Engineer: The target is a TusA family sulfurtransferase from Colwelliaceae: MKKHLEYDATAEKCPVPLVQTKLLIRQLESGQALKVLLTDPGSIQDIPKFLTMKGIRFELNKYRQNIVELTLWGN

The starting binder is a nanobody, numbered sequentially along its chain, as is the target: EVQLVESGGGLVQAGDSLRLSCTASGRGLNILFMAWFRQAPGKEREFVSVIRLSDGSTDYADSVRGRFSISADSAKNTVYLQMNSLKPEDTAVYYCAVSLLDPRTGRIQGFGSGHWGQGTQVTVSS

Structure prediction before any mutation:
């Protein structure tokens, strides 16, 4: 069983990364992580807002240049 | 490495129905989701509907819920969108999209990862 799923959204724009992330959260097993790579400013703003509203724990890291890595966990 | 071919668009009048189809082709596809998006002139692309192939569960944007129905033939990697009670506000280019899982790495190809098709135009006149 894999410890995490990875979703590279660096070539995608709002609303696709948010829609995809919502769907992938439902795929997660309890404690499994989802790592999302983002460059789109709208997605970088909207995804954390959504996660906060749903009470889902997440971490943001600015990794390279304009890429943000968002990590979240399944319940 | 996935090709998407949308079809079924056209010019219709308000209240009419249309059925869109989309076939995904490519070697070794492991499709998680098939979805429809649309883009009207001067607007951002928006989500319309999605189906999860593993269990057939569906979801819809609020603007189309109750009027549109998504279905799939997983054996043919084909998704359909039945659009009923069409309104002028539904006028847009409709795009099919897939999300793939690489089972060896756990990596997800999301919707539109370089593989948006040409789309199919739907025009609804009043």
């Amino acid at each position: 069983m894999k410890k995490h799923l990875e979703y590279d959204a660096t070539a995608e724009k709002c609303p696709v990364p948010l829609v995809q992330t919502k769907l992938l959260i439902r795929q997660l097993e309890s404690g499994q992580a989802l790592k999302v790579l983002l460059t789109d400013p709208g997605s970088i703003q909207d995804i954390p807002k959504f996660l906060t509203m749903k009470g889902i724990r997440f971490e943001l890291n600015k990794y390279r240049q304009n890429i943000v890595e968002l990590t979240l966990w399944g319940n | 490495e996935v090709q998407l071919v949308e079809s079924g668009g056209g010019l219709v009048q308000a209240g009419d129905s249309l059925r869109l189809s989309c076939t995904a082709s490519g070697r070794g596809l492991n499709i998680l989701f098939m979805a429809w998006f649309r883009q009207a002139p001067g607007k951002e692309r928006e989500f319309v509907s999605v189906i999860r192939l593993s269990d057939g569960s569906t979801d819809y944007a609020d603007s189309v819920r109750g009027r549109f129905s998504i279905s799939a033939d997983s054996a043919k990697n084909t998704v359909y969108l039945q659009m009923n009670s069409l309104k002028p506000e539904d006028t847009a280019v409709y795009y099919c999209a897939v999300s793939l899982l690489d089972p060896r790495t756990g990596r997800i190809q999301g919707f539109g990862s370089g593989h948006w098709g040409q789309g199919t135009q739907v025009t609804v006149s009043s």

How does it sit?

Analyst: The structures and the changes in binding are all computed, not measured. The binder's CDR3 runs along a target strand, with G106 and I108 pairing backbones with the target's E6. Binder residues F33, F37, F47, V50 and F111 cover a target helix bearing V16, V19, Q20, L23 and Q27.

Engineer: What does F111M in CDR3 do?

Analyst: It is predicted to weaken binding sharply. The phenylalanine rests against the target's Q20 and L23, and methionine leaves no reliable pose. A flexible chain may be a poor substitute for a flat ring.

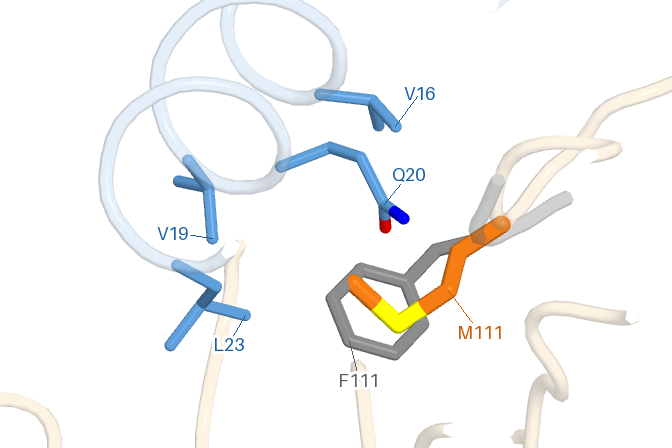
F111M near target V16, V19, Q20 and L23, with the old side chain gray, the new one orange and target residues blue. Throughout, dashed lines are the polar contacts of just the one model drawn; only those that persist from model to model count as bonds in the text.

Engineer: And F33N in CDR1?

Analyst: A large predicted loss. The ring covers the target's L23 and Q27, while the asparagine candidate cannot be placed with confidence. A small polar amide probably shields leucine badly.

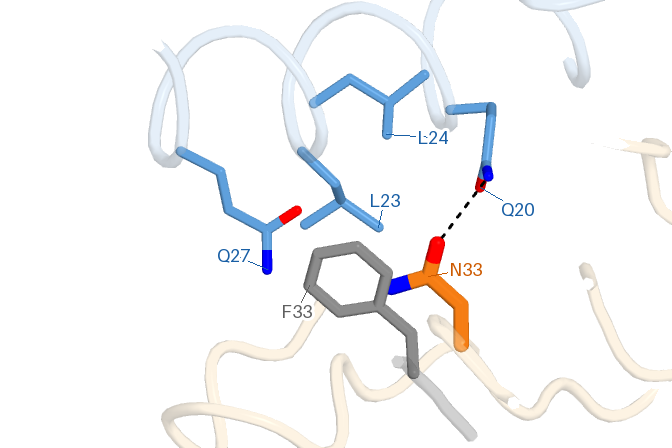
F33N beside target Q20, L23, L24 and Q27.

Engineer: What about I108K in CDR3?

Analyst: Predicted affinity decreases steeply. Besides its backbone pairing, the isoleucine nestles against the target's Y7 and L24. Lysine gives no dependable pose, plausibly because it brings a charge into that greasy spot.

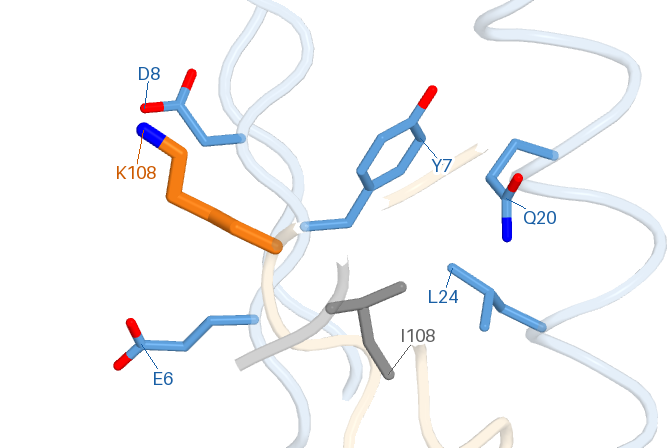
I108K laid onto the earlier pose, with target E6, Y7, D8, Q20 and L24.

Engineer: How does G106R fare in the same loop?

Analyst: Predicted binding is about unchanged, so the starting design stays. The glycine's backbone bond to the target's E6 goes, and the arginine sits near a like charge, the target's K3. New backbone bonds to target D8 and E12 may offset this and the contacts lost at Q27.

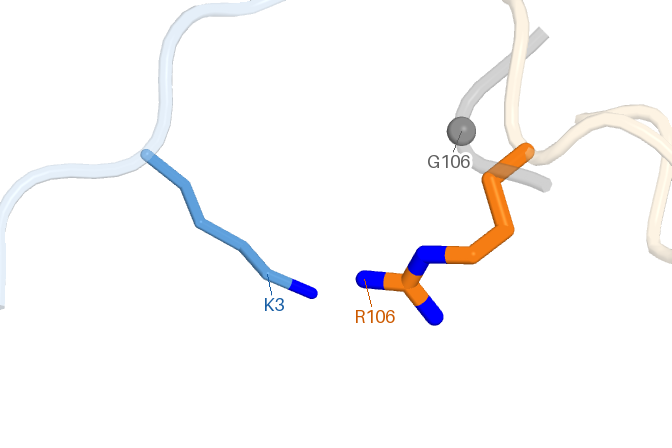
G106R near target K3, with the old binder laid onto the new pose.

Engineer: And Q109R, also in CDR3?

Analyst: That is predicted to strengthen binding, and it becomes the running best. The glutamine has no steady contact, and the arginine only grazes the target's Y7, D8 and E12. Positive charge may suit those acidic neighbors, but the effect could be indirect: binder F33, R52 and R107 gain contacts with target L24, Q27 and D8, respectively.

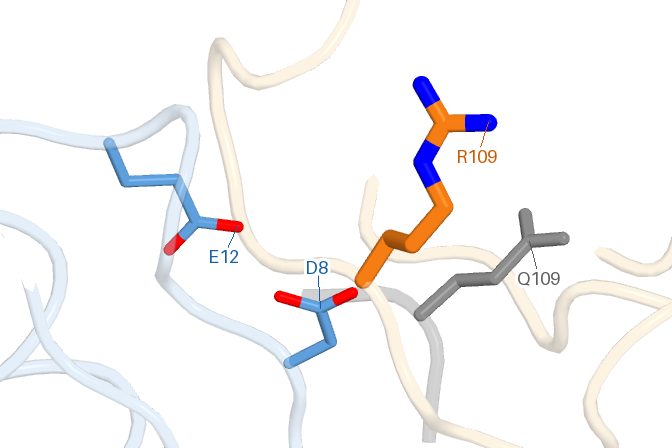
Q109R with target D8 and E12.

Engineer: What happens with G110Y next door?

Analyst: The candidate is predicted to bind far more weakly. The glycine's backbone hydrogen-bonds to the target's E12, and with tyrosine the pose becomes uncertain. The loop may have no room for a ring.

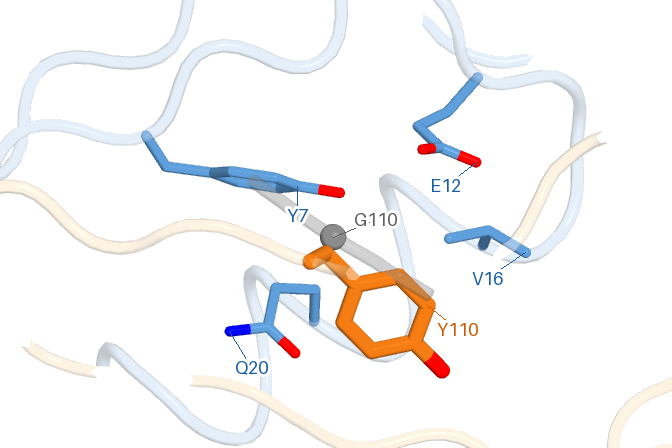
G110Y among target Y7, E12, V16 and Q20.

Engineer: What about G112S, further along CDR3?

Analyst: Predicted affinity increases, making this the running best. Where glycine has no lasting contact, serine touches the target's A11 and bonds to E12 through both backbone and side chain. The pose also shifts: binder E44 gains a salt bridge to target K13, and binder F47 reaches P15 and V16, though a salt bridge to target R26 is among the losses. The gain may come from that whole rearrangement.

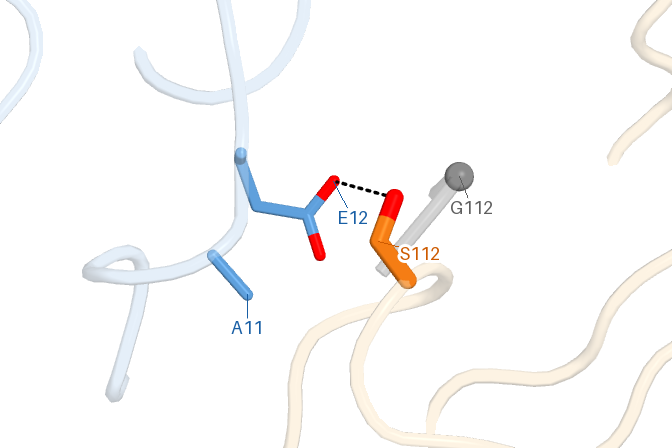
G112S beside target A11 and E12.

Engineer: And S99G, at the base of CDR3?

Analyst: It is predicted to weaken binding greatly. Serine hydrogen-bonds to the target's Q20, and the glycine candidate has no trustworthy pose. Losing the hydroxyl probably removes an anchor.

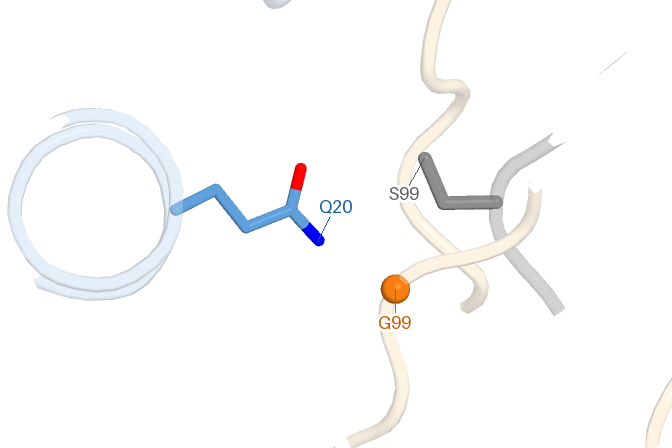
S99G with target Q20.

Engineer: What does S57R do in CDR2?

Analyst: It brings a large predicted loss. Serine just brushes the target's L23 and R26. Arginine presses against both, putting two positive charges together, and binder R52, S54 and D55 all lose hydrogen bonds to target Q27. Repulsion may be dislodging the loop.

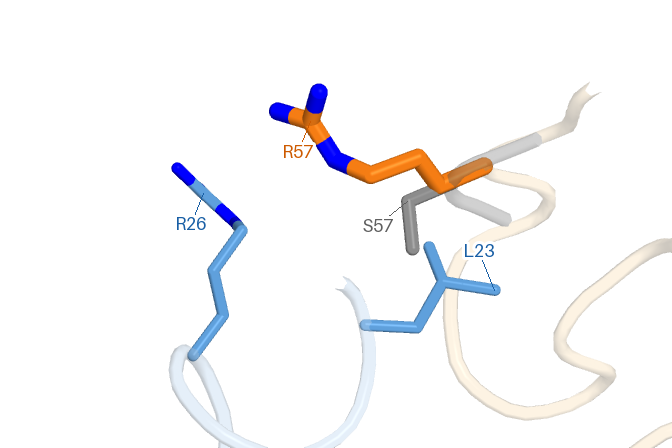
S57R near target L23 and R26.

Engineer: And R52L in that loop?

Analyst: This candidate is predicted to bind much more tightly and is the new running best. Arginine hydrogen-bonds to the target's Q27 and the backbone of L23. Leucine gives up those bonds and lies against both residues, while binder F33 gains contact with target Q20. A compact nonpolar group seems to suit this part of the helix better than a long charged one.

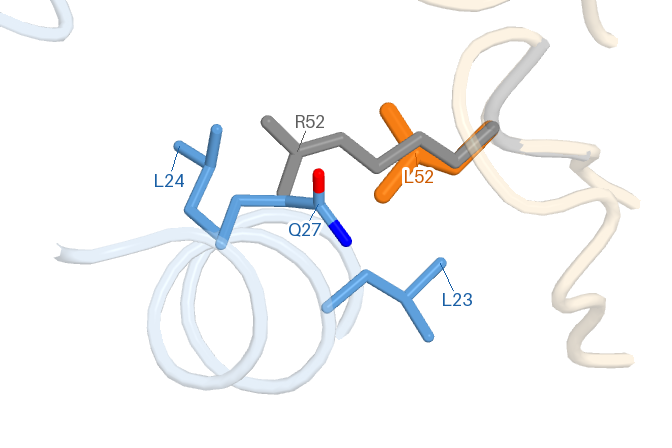
R52L with target L23, L24 and Q27.

Engineer: How about F111Y?

Analyst: Predicted affinity decreases markedly. Tyrosine keeps the phenylalanine's current contacts with target E12, V16 and Q20, and adds a hydrogen bond to Q20. But binder S99 loses its own bond to Q20, and links from binder R107 to D8 and S112 to E12 also go. The new hydroxyl may compete with an established partner.

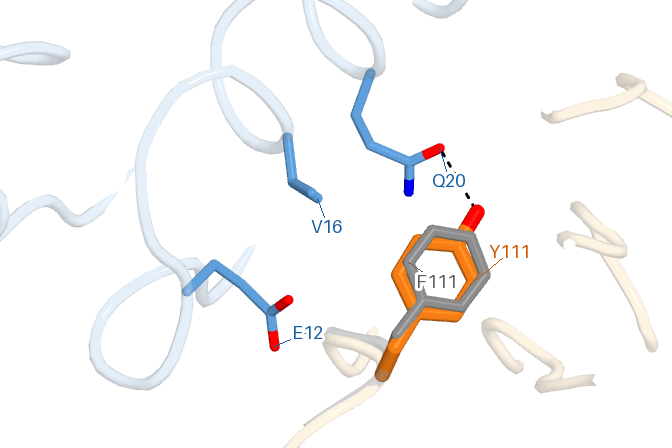
F111Y with target E12, V16 and Q20.

Engineer: What does G106N give?

Analyst: No appreciable predicted change, so it is not kept. Asparagine retains the backbone pairing with target E6, touches K3 and L5, and bonds to the backbone of H4. Binder I108 loses touch with L5, so the contacts may simply trade off.

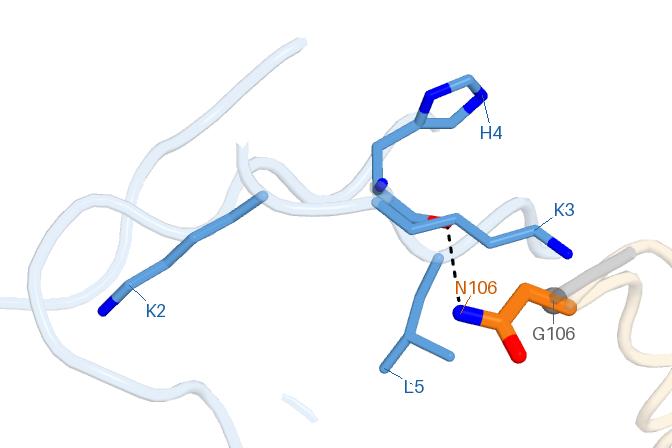
G106N along target K2, K3, H4 and L5.

Engineer: And G110Y on the present running best?

Analyst: A large predicted loss. Here glycine pairs backbones with the target's D8. Tyrosine leans on D8 and E12 without that pairing, and binder S112 loses its A11 contact and its backbone bond to E12. The ring probably pries the loop away.

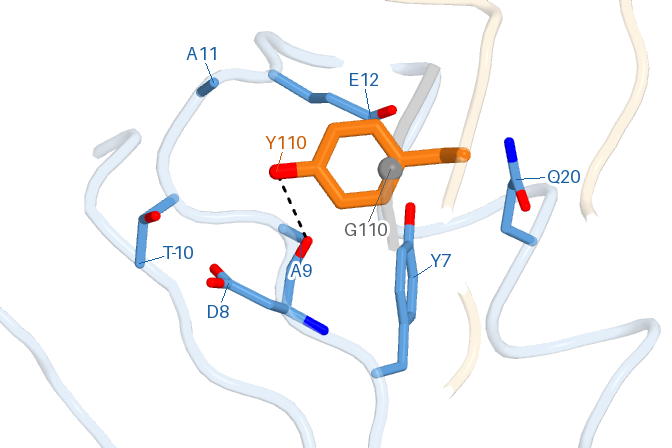
G110Y with target Y7, D8, A9, T10, A11, E12 and Q20.

Engineer: What about S99T?

Analyst: It is predicted to weaken binding severely. Threonine keeps a hydroxyl, yet only skims the target's Q20, where serine makes a hydrogen bond. Taken with the glycine result, this suggests the hydroxyl must be both present and precisely placed.

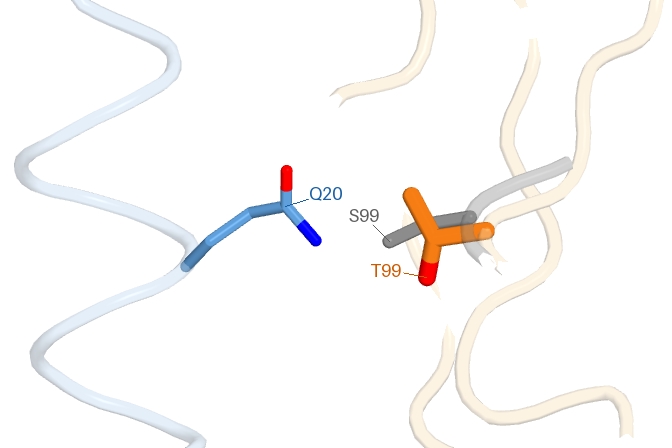
S99T with target Q20.

Engineer: And S54R in CDR2?

Analyst: Predicted affinity holds about level, and serine stays. Its hydrogen bond to the target's Q27 gives way to simple contact from arginine, so that bond appears replaceable.

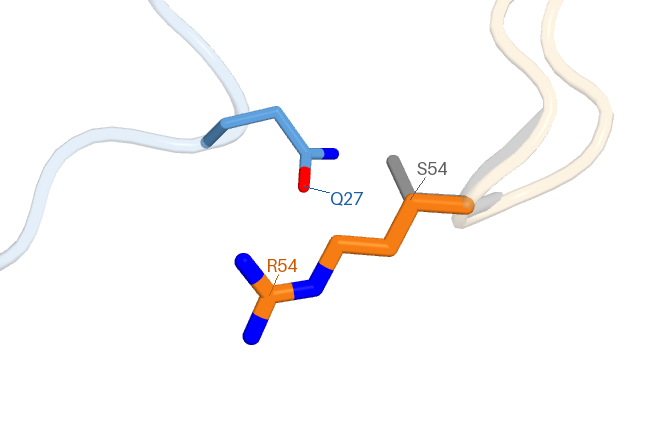
S54R beside target Q27.

Engineer: How does G110T fare?

Analyst: It is predicted to bind much more weakly. Threonine touches and hydrogen-bonds to the target's E12, but the backbone pairing with D8 goes, as does binder R107's salt bridge to D8. Even a modest side chain seems to disturb a fit that glycine allows.

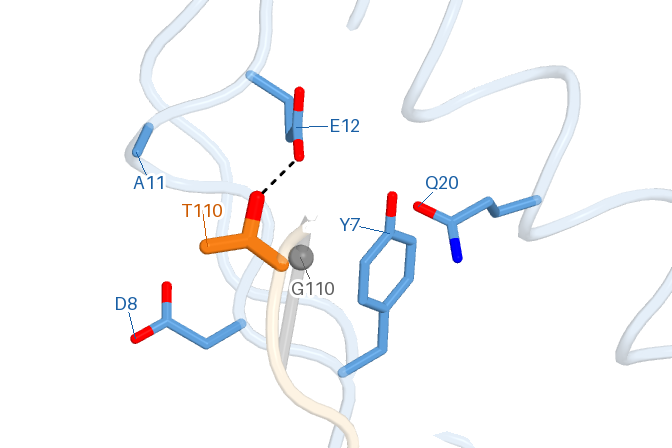
G110T among target Y7, D8, A11, E12 and Q20.

Engineer: What does S112A do?

Analyst: Predicted binding is essentially the same, and the mutation is not carried forward. Alanine keeps the contact with target A11 and the backbone bond to E12, losing only the side-chain bond. So serine's advantage over glycine probably lies in having a small side chain or a less flexible backbone, rather than in its hydroxyl.

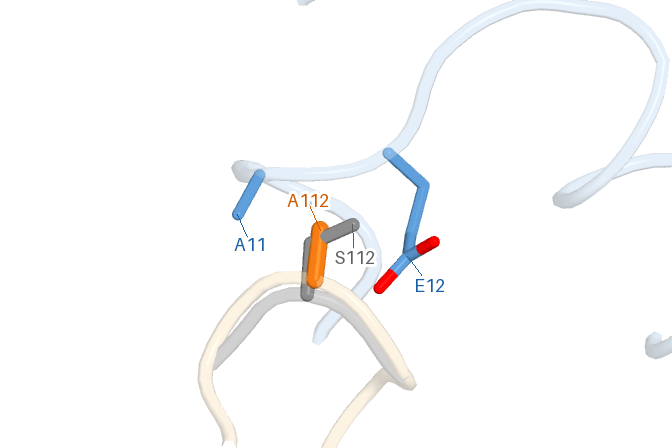
S112A beside target A11 and E12.

Engineer: Which design comes out best overall?

Analyst: The one carrying R52L, Q109R and G112S. It is predicted to bind far more tightly than the start, with a confidently modelled interface. Its sequence is: EVQLVESGGGLVQAGDSLRLSCTASGRGLNILFMAWFRQAPGKEREFVSVILLSDGSTDYADSVRGRFSISADSAKNTVYLQMNSLKPEDTAVYYCAVSLLDPRTGRIRGFSSGHWGQGTQVTVSS

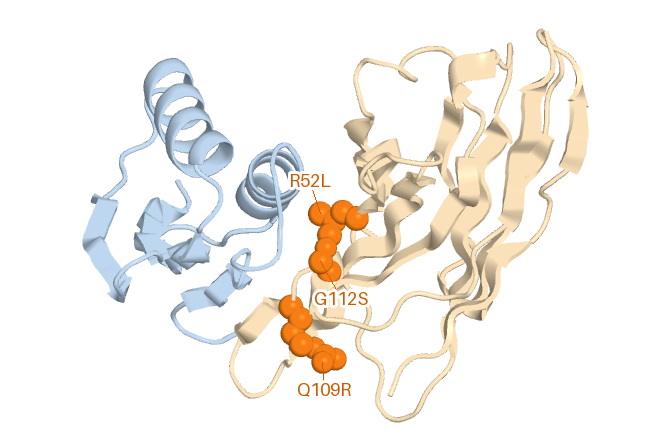
The final complex, target pale blue and binder pale orange, with side chains that differ from the start as orange spheres.

Engineer: What does this target want from a binder?

Analyst: The predictions favor nonpolar cover for its helix from V16 to Q27: phenylalanine at binder positions 33 and 111 and leucine at 52, supported by F37, F47 and V50. The target's Q20 is best served by serine at binder position 99.

They also favor a CDR3 that pairs backbones with the target's E6 and D8, with hydrophobic isoleucine at 108, glycine at 110, and serine or alanine at 112. Arginine at 109 suits the acidic surroundings, and binder R107, E44 and D59 supply modelled salt bridges. Binder positions 54 and 106 tolerate the substitutions tried.

The things to avoid are positive charge beside the target's R26, polar replacements at binder positions 33 and 108, bulk at 110, and new hydrogen bonds that come at the cost of established ones.